Student: A lysine with a long, charged side chain sits just past a helix in this site on fructose-6-phosphate aldolase from Bacteroidota. What suits the surface around it?

Target sequence: MYILKIKGNGKIPDHFQIRDEGFTLIAYFKSGNHATALKKCNLTDYETEFVHLISKIPYNEIIPLNFKK

Starting antibody Fv: VH: QVQLQQSGPRLVRPSQTLSLTCAISGDSISSDIPDDSWIRQSPSRGLEWLGRTFYINRWRNDYAVSVKSRITVNPDTSRNQFTLQLNSVTPEDTALYYCAREGDKPLAFEIWGQGTLVTVSS VL: QSALTQPASVSGSPGQSITISCTGTSSNVEYIGFVSWYQQHPDKAPKVLLYEVSKRLSGVSSRFSGSKSGNTASLTISGLQAEDQADYHCSSEGSNGEEVFGGGTKLTVL

Modelled complex:
């Protein structure tokens, strides 16, 4: 899976897109709503790793999600 | 057990570059999850996070806005260590400097170096 | 000026409960909900007690609890003990990956 961090502005918060291996959009949510979005994608078990990444990933760059276990 | 061991000078003159090294034992700097940071503490400003190095598809850095123009944090994978360079220091950079490691728990620095008190004076 | 605001000092008597506040902004405390709390005794490195607002590290007493409302996080210490006398720091992380600390709170146990 892939993640994209999109920079907001003074009126629109930052947003995130999660896409599958075929780049189909499976989640699109504003900052702070990640728990709900991960639940919808059945990724709740990876929430800790995702939260670790979301503040550190660069804007406007497609990043592969490497959920090692 | 993972340990962080600091080294570097304790006295630096104004306008010079402060350089510190943090050696990692018990784990690799190239481990996927941990991120390694520099944090300093002074009586006037308390704890200040300065910056980190981490790997997402390539080595990256984040720096505190207050020092971004003067700071460099570099990984050294061959020596399993990372460094701090802070250019153009002033007496306001006098502080106790720590390296610290964050694991899979966000903002949880569980592993700290021993601390290096750096004095900036003429 | 610290990016996160904490009271400079708080005090309490043994057995009482106290609360330390940590106020930030929508760009850090409210951004992704990262708030950590550290205890620091004199001449020691900080020790992390809580992360993600309320999650305790292994070996940390259940007397330490955390909460958040809006842009303010709180650390509550119940059943105060003499060993709790220390400095307490909050931290958060913003959208640009910058980590920030509060100015610290000196807890005195009377």
């Amino acid at each position: 899976m892939y993640i994209l961090k999109i920079k907001g502005n003074g009126k629109i918060p930052d947003h995130f897109q999660i896409r599958d291996e075929g780049f189909t959009l499976i989640a699109y949510f504003k900052s702070g709503n990640h728990a709900t979005a991960l639940k919808k994608c059945n990724l709740t078990d990876y929430e800790t790793e995702f939260v670790h990444l979301i503040s550190k990933i660069p804007y406007n760059e497609i990043i592969p999600l490497n959920f090692k276990k | 057990q993972v340990q962080l061991q600091q080294s570097g000078p304790r006295l630096v003159r104004p306008s010079q570059t402060l350089s510190l090294t943090c050696a990692i034992s018990g784990d690799s700097i190239s481990s996927d999850i941990p991120d390694d940071s520099w944090i300093r503490q002074s009586p006037s400003r308390g704890l200040e996070w300065l910056g980190r190095t981490f790997y997402i598809n390539r080595w990256r850095n984040d720096y505190a806005v207050s020092v971004k123009s003067r700071i460099t944090v570099n990984p050294d994978t061959s020596r399993n260590q990372f460094t701090l360079q802070l250019n153009s220091v002033t007496p306001e950079d006098t502080a106790l400097y720590y390296c610290a490691r964050e694991g899979d728990k966000p903002l949880a620095f569980e592993i700290w170096g021993q601390g290096t008190l750096v004095t900036v004076s003429s | 000026q610290s990016a996160l605001t904490q009271p400079a000092s708080v005090s309490g008597s043994p057995g009482q409960s106290i609360t330390i506040s940590c106020t930030g902004t929508s760009s850090n405390v409210e951004y992704i909900g990262f708030v950590s709390w550290y205890q620091q005794h004199p001449d020691k490195a900080p020790k992390v007690l809580l992360y993600e607002v309320s999650k305790r590290l292994s070996g940390v007493s259940s007397r330490f609890s955390g909460s958040k409302s809006g842009n303010t996080a709180s650390l509550t210490i119940s059943g105060l003990q003499a060993e709790d006398q220390a400095d307490y720091h909050c931290s958060s992380e913003g959208s640009n990956g910058e980590e920030v600390f509060g100015g610290g709170t000196k807890l005195t146990v009377l």

Tutor: The structures and binding changes here are all predictions, not measurements. Numbering runs sequentially along each chain. I label antibody residues heavy or light; the rest are the target's.

Student: Should heavy phenylalanine 54 to glutamate with light tyrosine 31 to lysine be avoided?

Tutor: Yes, predicted binding drops. Charges replace aromatic rings in CDR-H2 and CDR-L1. Neither the start nor this variant has a reliable pose, so contacts cannot explain it.

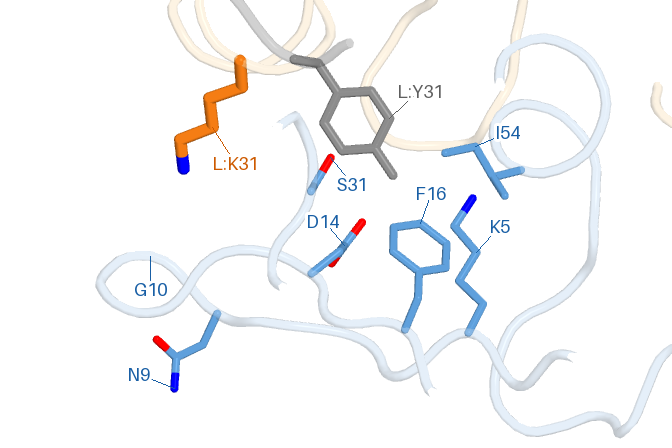
Light tyrosine 31 to lysine, old side chain gray and new orange, with target residues including Lys5, Asp14 and Phe16 in blue. These views use one predicted model apiece and draw its polar contacts as dashes; some don't hold up in repeat predictions, and the text doesn't count them.

Student: Is heavy phenylalanine 54 to tyrosine with heavy aspartate 104 to glutamate stronger, weaker or unchanged?

Tutor: Weaker, as modelled. CDR-H2 gains only a hydroxyl and CDR-H3 a methylene, but the placement stays uncertain.

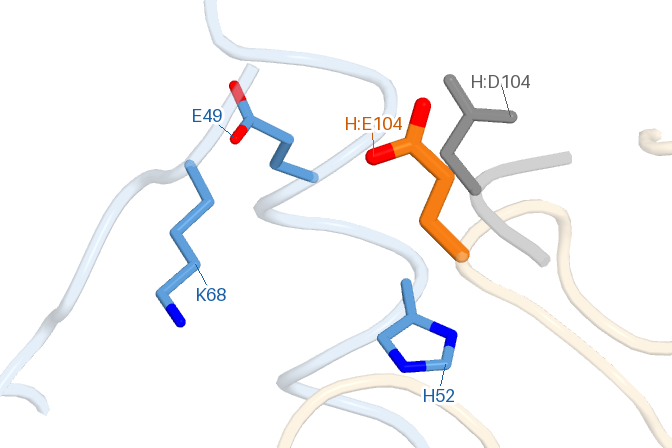
Heavy aspartate 104 to glutamate, with target Glu49, His52 and Lys68.

Student: With heavy isoleucine 33 to tryptophan and heavy asparagine 57 to tyrosine, would binding strengthen?

Tutor: No, it is expected to stay about the same. Heavy Trp33 in CDR-H1 rests against Glu49 and His52, while heavy Tyr57 in CDR-H2 lies against Pro64 and hydrogen-bonds to its backbone. Plausible contacts need not bring a gain, and neither replacement is kept.

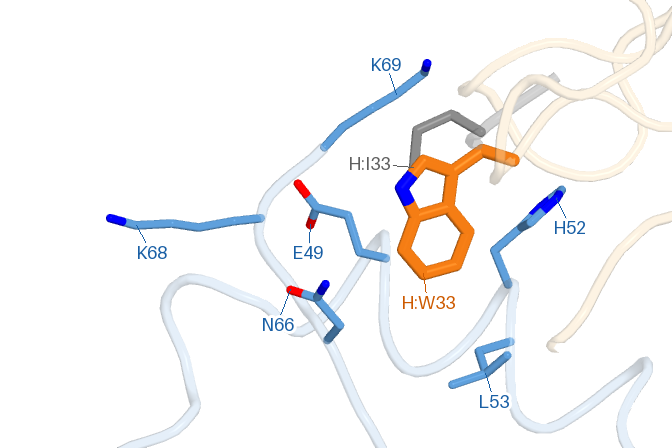
Heavy isoleucine 33 to tryptophan, with target Glu49, His52 and Leu53.

Student: Is heavy isoleucine 33 to leucine with light phenylalanine 34 to arginine likely to hurt?

Tutor: No, predicted binding holds. One reshapes a hydrophobic side chain and the other adds charge to CDR-L1, without settling the pose.

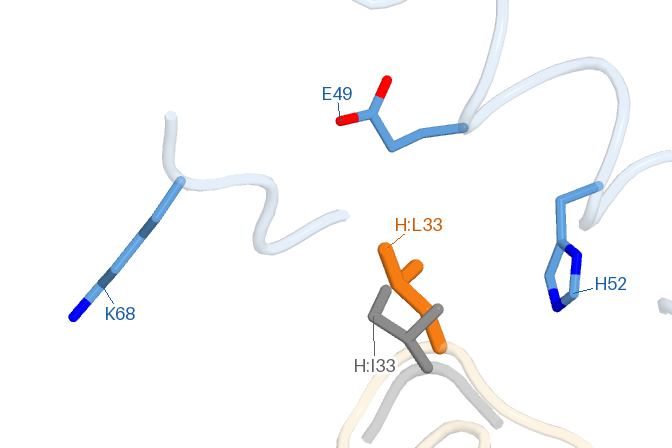
Heavy isoleucine 33 to leucine, with target Glu49, His52 and Lys68.

Student: Does light tyrosine 31 to phenylalanine with light phenylalanine 34 to leucine reduce binding?

Tutor: Yes, in the prediction. CDR-L1 loses a hydroxyl and a ring, with no dependable structure to show which matters.

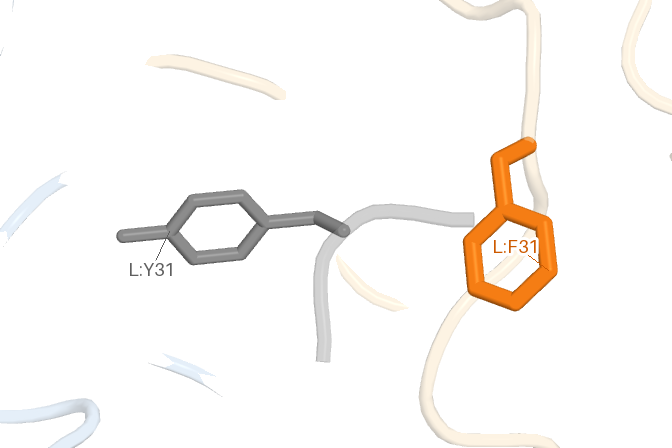
Light tyrosine 31 to phenylalanine, the old binder overlaid on the new pose, with no target residue close enough to draw.

Student: Should I avoid heavy arginine 52 to tryptophan with heavy phenylalanine 54 to glutamate?

Tutor: Yes, computed binding falls. Both make CDR-H2 more negative, though its contacts remain unknown.

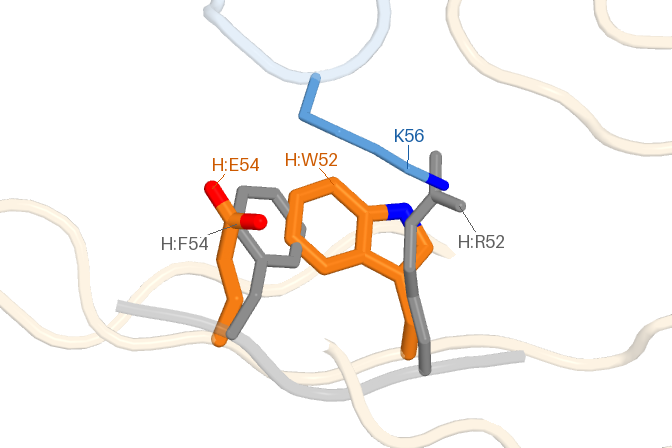
Heavy arginine 52 to tryptophan and heavy phenylalanine 54 to glutamate, with target Lys56.

Student: How would you class heavy arginine 60 to asparagine with light serine 95 to tyrosine?

Tutor: As a weaker predicted binder. CDR-H2 loses a charge and CDR-L3 gains bulk, in a complex too uncertain to interpret.

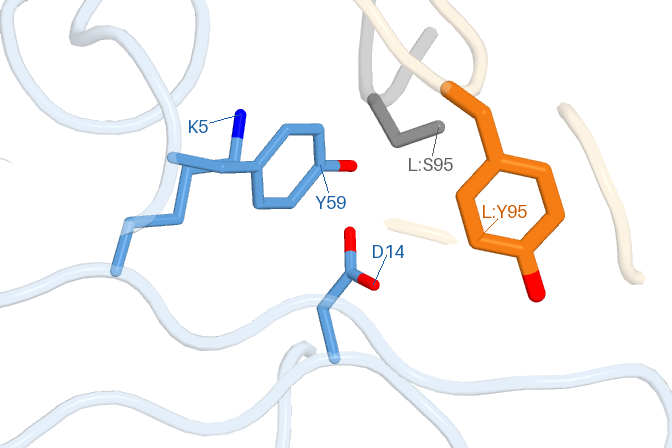
Light serine 95 to tyrosine, with target Lys5, Asp14 and Tyr59.

Student: Would heavy arginine 60 to glutamate with light serine 95 to threonine strengthen binding?

Tutor: No, modelled binding weakens instead. A charge reversal accompanies an added methyl group, again without a trustworthy pose.

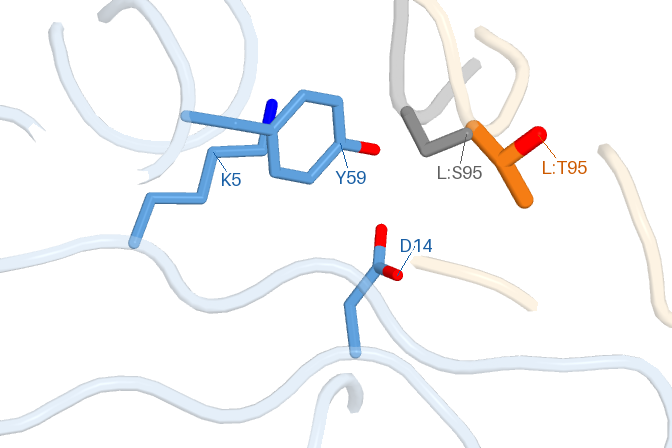
Light serine 95 to threonine, with target Lys5, Asp14 and Tyr59.

Student: Might heavy aspartate 35 to leucine with light tyrosine 31 to lysine hurt?

Tutor: Yes, it is predicted to. CDR-H1 loses an acid and CDR-L1 trades a ring for a positive charge. No reliable contacts point to the cause.

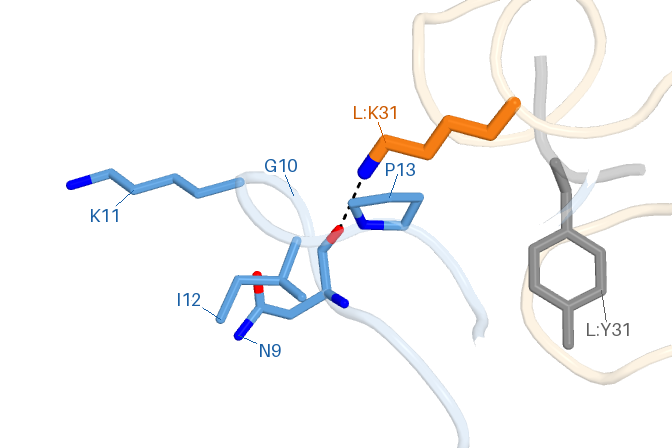
Light tyrosine 31 to lysine, the old binder overlaid on the new pose, with target Asn9 through Pro13.

Student: Does heavy phenylalanine 54 to tyrosine with heavy arginine 60 to lysine reduce binding?

Tutor: Yes, computed binding declines, although ring and charge both survive. The pose is unresolved, and the start remains the working design.

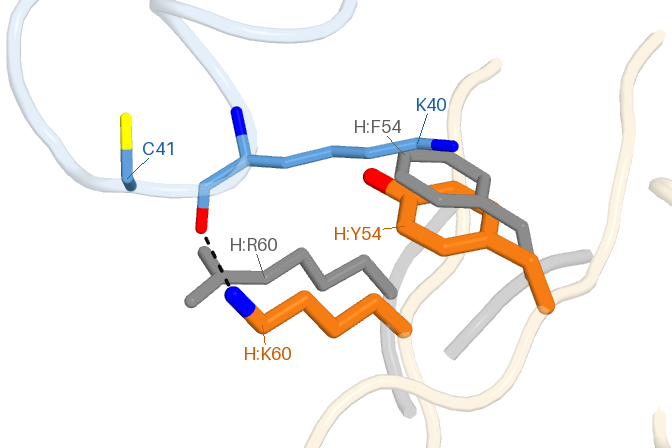
Heavy arginine 60 to lysine and heavy phenylalanine 54 to tyrosine, the old binder overlaid on the new pose, with target Lys40 and Cys41.

Student: Should heavy isoleucine 56 to leucine with light glutamate 93 to proline be avoided?

Tutor: No, predicted binding improves greatly, and this becomes the working design. The pose is now defined, with heavy Leu56 in CDR-H2 nestled against hydrophobic Leu53 and Ile63. Leucine's branching may fit that patch better. Light Pro93 makes no consistent target contact but could stiffen CDR-L3, so neither earns sole credit.

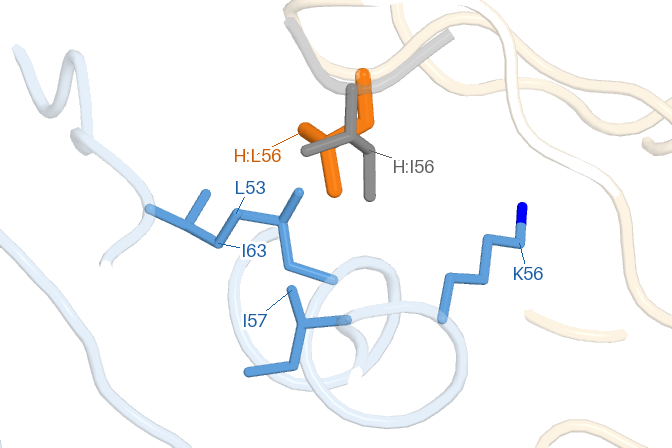
Heavy isoleucine 56 to leucine, with target Leu53, Lys56, Ile57 and Ile63.

Student: Stronger, weaker or unchanged: heavy glycine 103 to aspartate with light asparagine 96 to aspartate?

Tutor: Weaker, by prediction. Light Asn96 only grazes Lys7 and Tyr59, whereas aspartate forms a salt bridge with Lys7. Heavy 103 just brushes His52 either way, and heavy Ile33's backbone hydrogen bond moves from Lys56 to His52. Losing glycine's flexibility, or stripping water from the new charges, may outweigh the bridge.

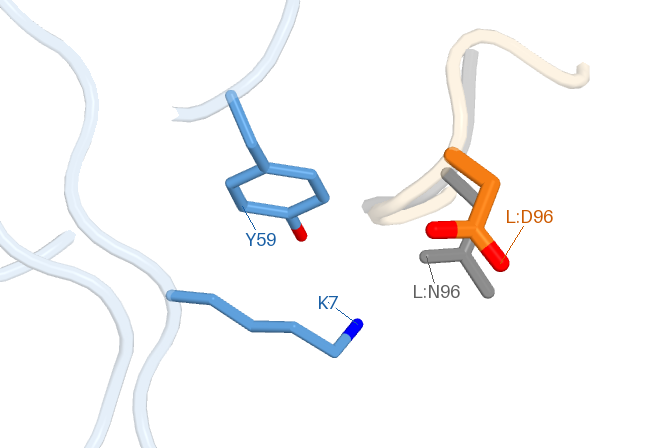
Light asparagine 96 to aspartate, with target Lys7 and Tyr59.

Student: If the binder carried heavy tyrosine 55 to leucine and light glycine 97 to asparagine, would binding strengthen?

Tutor: Yes, modelled binding strengthens, and both join the working design. Light Gly97 scarcely reaches Ser55, but asparagine hydrogen-bonds to Lys5 and the backbone of Lys56 and Ile57. Its amide both donates and accepts, which plausibly suits these partners. Light Asn96 gains bonds to Lys7 and Tyr59, while light Tyr31 loses its bond to Lys5 and light Ser95 its backbone bonds to Lys5 and Tyr59. Heavy 55 has no lasting contact before or after, though it could act indirectly.

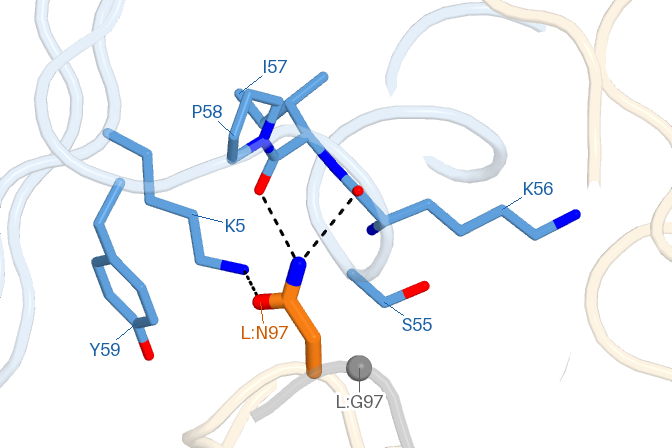
Light glycine 97 to asparagine, with target Lys5 and Ser55 through Tyr59.

Student: Is heavy proline 34 to tyrosine with light serine 95 to lysine likely to hurt?

Tutor: No, the predicted interaction stays about level. Heavy 34 still has no stable contact, and light 95 still skims Asp14 and Tyr59. Heavy Ile33 and heavy Arg52 lose contacts with Lys56, and heavy Arg58 its salt bridge to Glu61, so the contacts don't explain the tie. Neither replacement is kept.

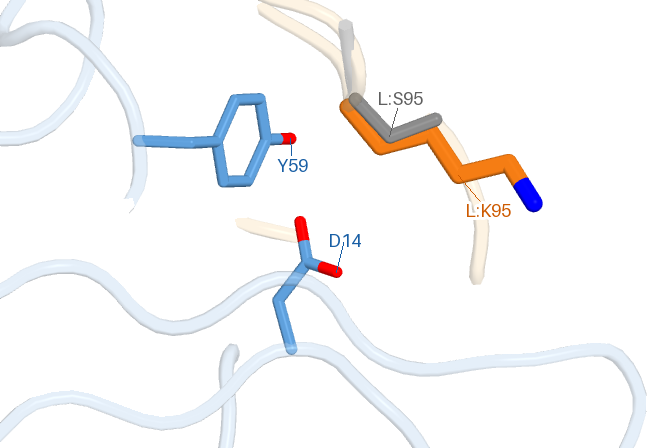
Light serine 95 to lysine, with target Asp14 and Tyr59.

Student: Does light tyrosine 31 to arginine with light asparagine 96 to isoleucine reduce binding?

Tutor: Yes, as computed. Light Tyr31 lies against Asp14 and Ser31, hydrogen-bonds to Asp14 and pairs backbones with Gly32. Arginine hardly meets Asp14, despite their opposite charges. Isoleucine gives up light Asn96's bonds to Lys7 and Tyr59. Packing shifts elsewhere, and light Asn97 loses its bond to the Lys56 backbone. The thinner polar network is a likely cause.

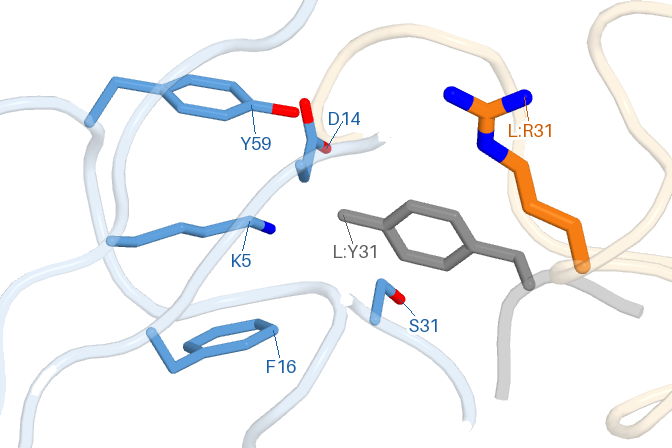
Light tyrosine 31 to arginine, with target Asp14, Phe16 and Ser31.

Student: Should heavy arginine 60 to tyrosine with light phenylalanine 34 to tyrosine be avoided?

Tutor: No, it boosts predicted binding, and both enter the working design. Heavy Tyr60 keeps arginine's packing against Pro58 and swaps the salt bridge with Glu61 for a hydrogen bond. Light Tyr34 stays against Val51 while adding packing and a hydrogen bond with His34. In CDR-H3, heavy Pro106 and heavy Leu107 now meet Val51, and heavy Asp104's backbone bonds to His52. Tyrosine may suit both spots because each offers a nonpolar surface beside a polar partner.

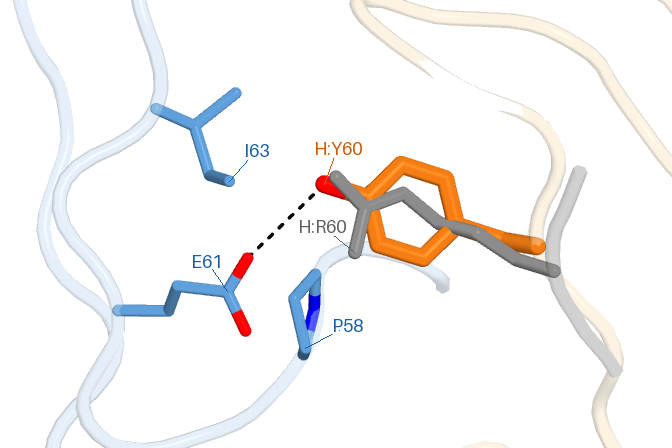
Heavy arginine 60 to tyrosine, with target Pro58, Glu61 and Ile63.

Student: Where does heavy leucine 107 to phenylalanine with light isoleucine 32 to threonine fall: stronger, weaker or unchanged?

Tutor: Weaker, in the model. Heavy 107 extends its reach from Val51 to His52 and Ser55, and light 32 adds Val51 to Ile54. However, heavy Ile33 loses its contacts with His52 and Lys56, and heavy Tyr60 its bond to Glu61. The larger ring may displace its neighbours, or threonine may be too polar for this patch.

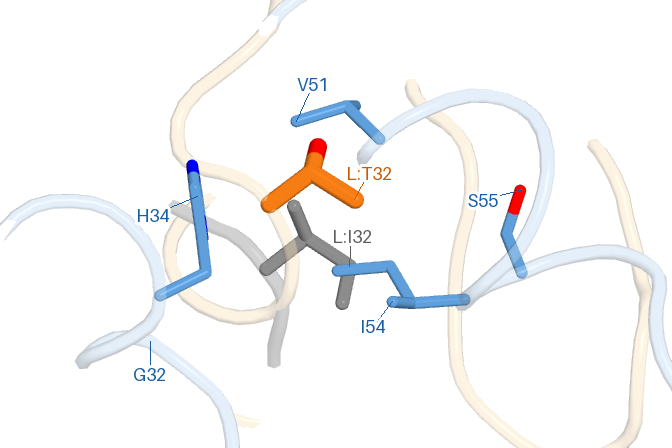
Light isoleucine 32 to threonine, with target His34, Val51 and Ile54.

Student: Which design is best overall?

Tutor: The working design carrying heavy Leu55, Leu56 and Tyr60 with light Tyr34, Pro93 and Asn97. It is predicted to bind far better than the start, with a confidently modelled interface.

Its sequence: VH: QVQLQQSGPRLVRPSQTLSLTCAISGDSISSDIPDDSWIRQSPSRGLEWLGRTFLLNRWYNDYAVSVKSRITVNPDTSRNQFTLQLNSVTPEDTALYYCAREGDKPLAFEIWGQGTLVTVSS VL: QSALTQPASVSGSPGQSITISCTGTSSNVEYIGYVSWYQQHPDKAPKVLLYEVSKRLSGVSSRFSGSKSGNTASLTISGLQAEDQADYHCSSPGSNNEEVFGGGTKLTVL

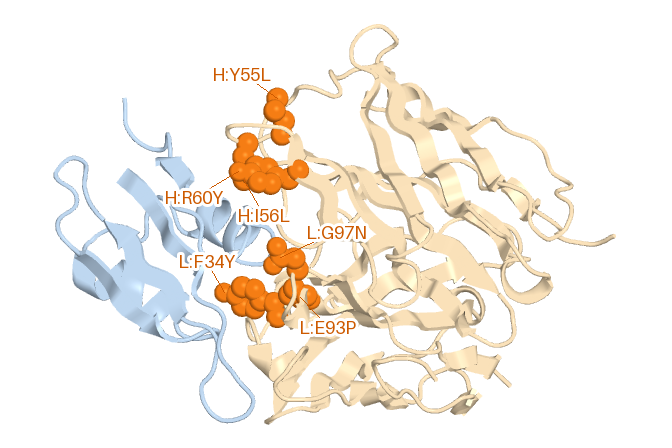
The whole final complex, target pale blue and binder pale orange, with side chains that differ from the start as orange spheres.

Student: What does this target want from a binder?

Tutor: The predictions favor surrounding that loop lysine, Lys56. Heavy Asp35 and Glu102 pair with its charge, heavy Arg52 and Phe54 lie against it, and light Asn97 bonds to its backbone. The adjoining helix takes hydrophobic side chains: heavy Pro106 and Leu107 at Val51, heavy Ile33 at His52, heavy Leu56 at Leu53 and light Ile32 at Ile54.

They also favor tyrosines that both pack and hydrogen-bond, with light 31 at Asp14, light 34 at His34 and heavy 60 at Pro58 and Glu61. Asparagines at light 96 and 97 engage Lys7 and Lys5.

They discourage replacing light Tyr31, light Asn96 or heavy Phe54, though replacements always come in pairs here, so individual blame is uncertain. They also argue against adding a salt bridge or extra bulk at the expense of existing hydrogen bonds.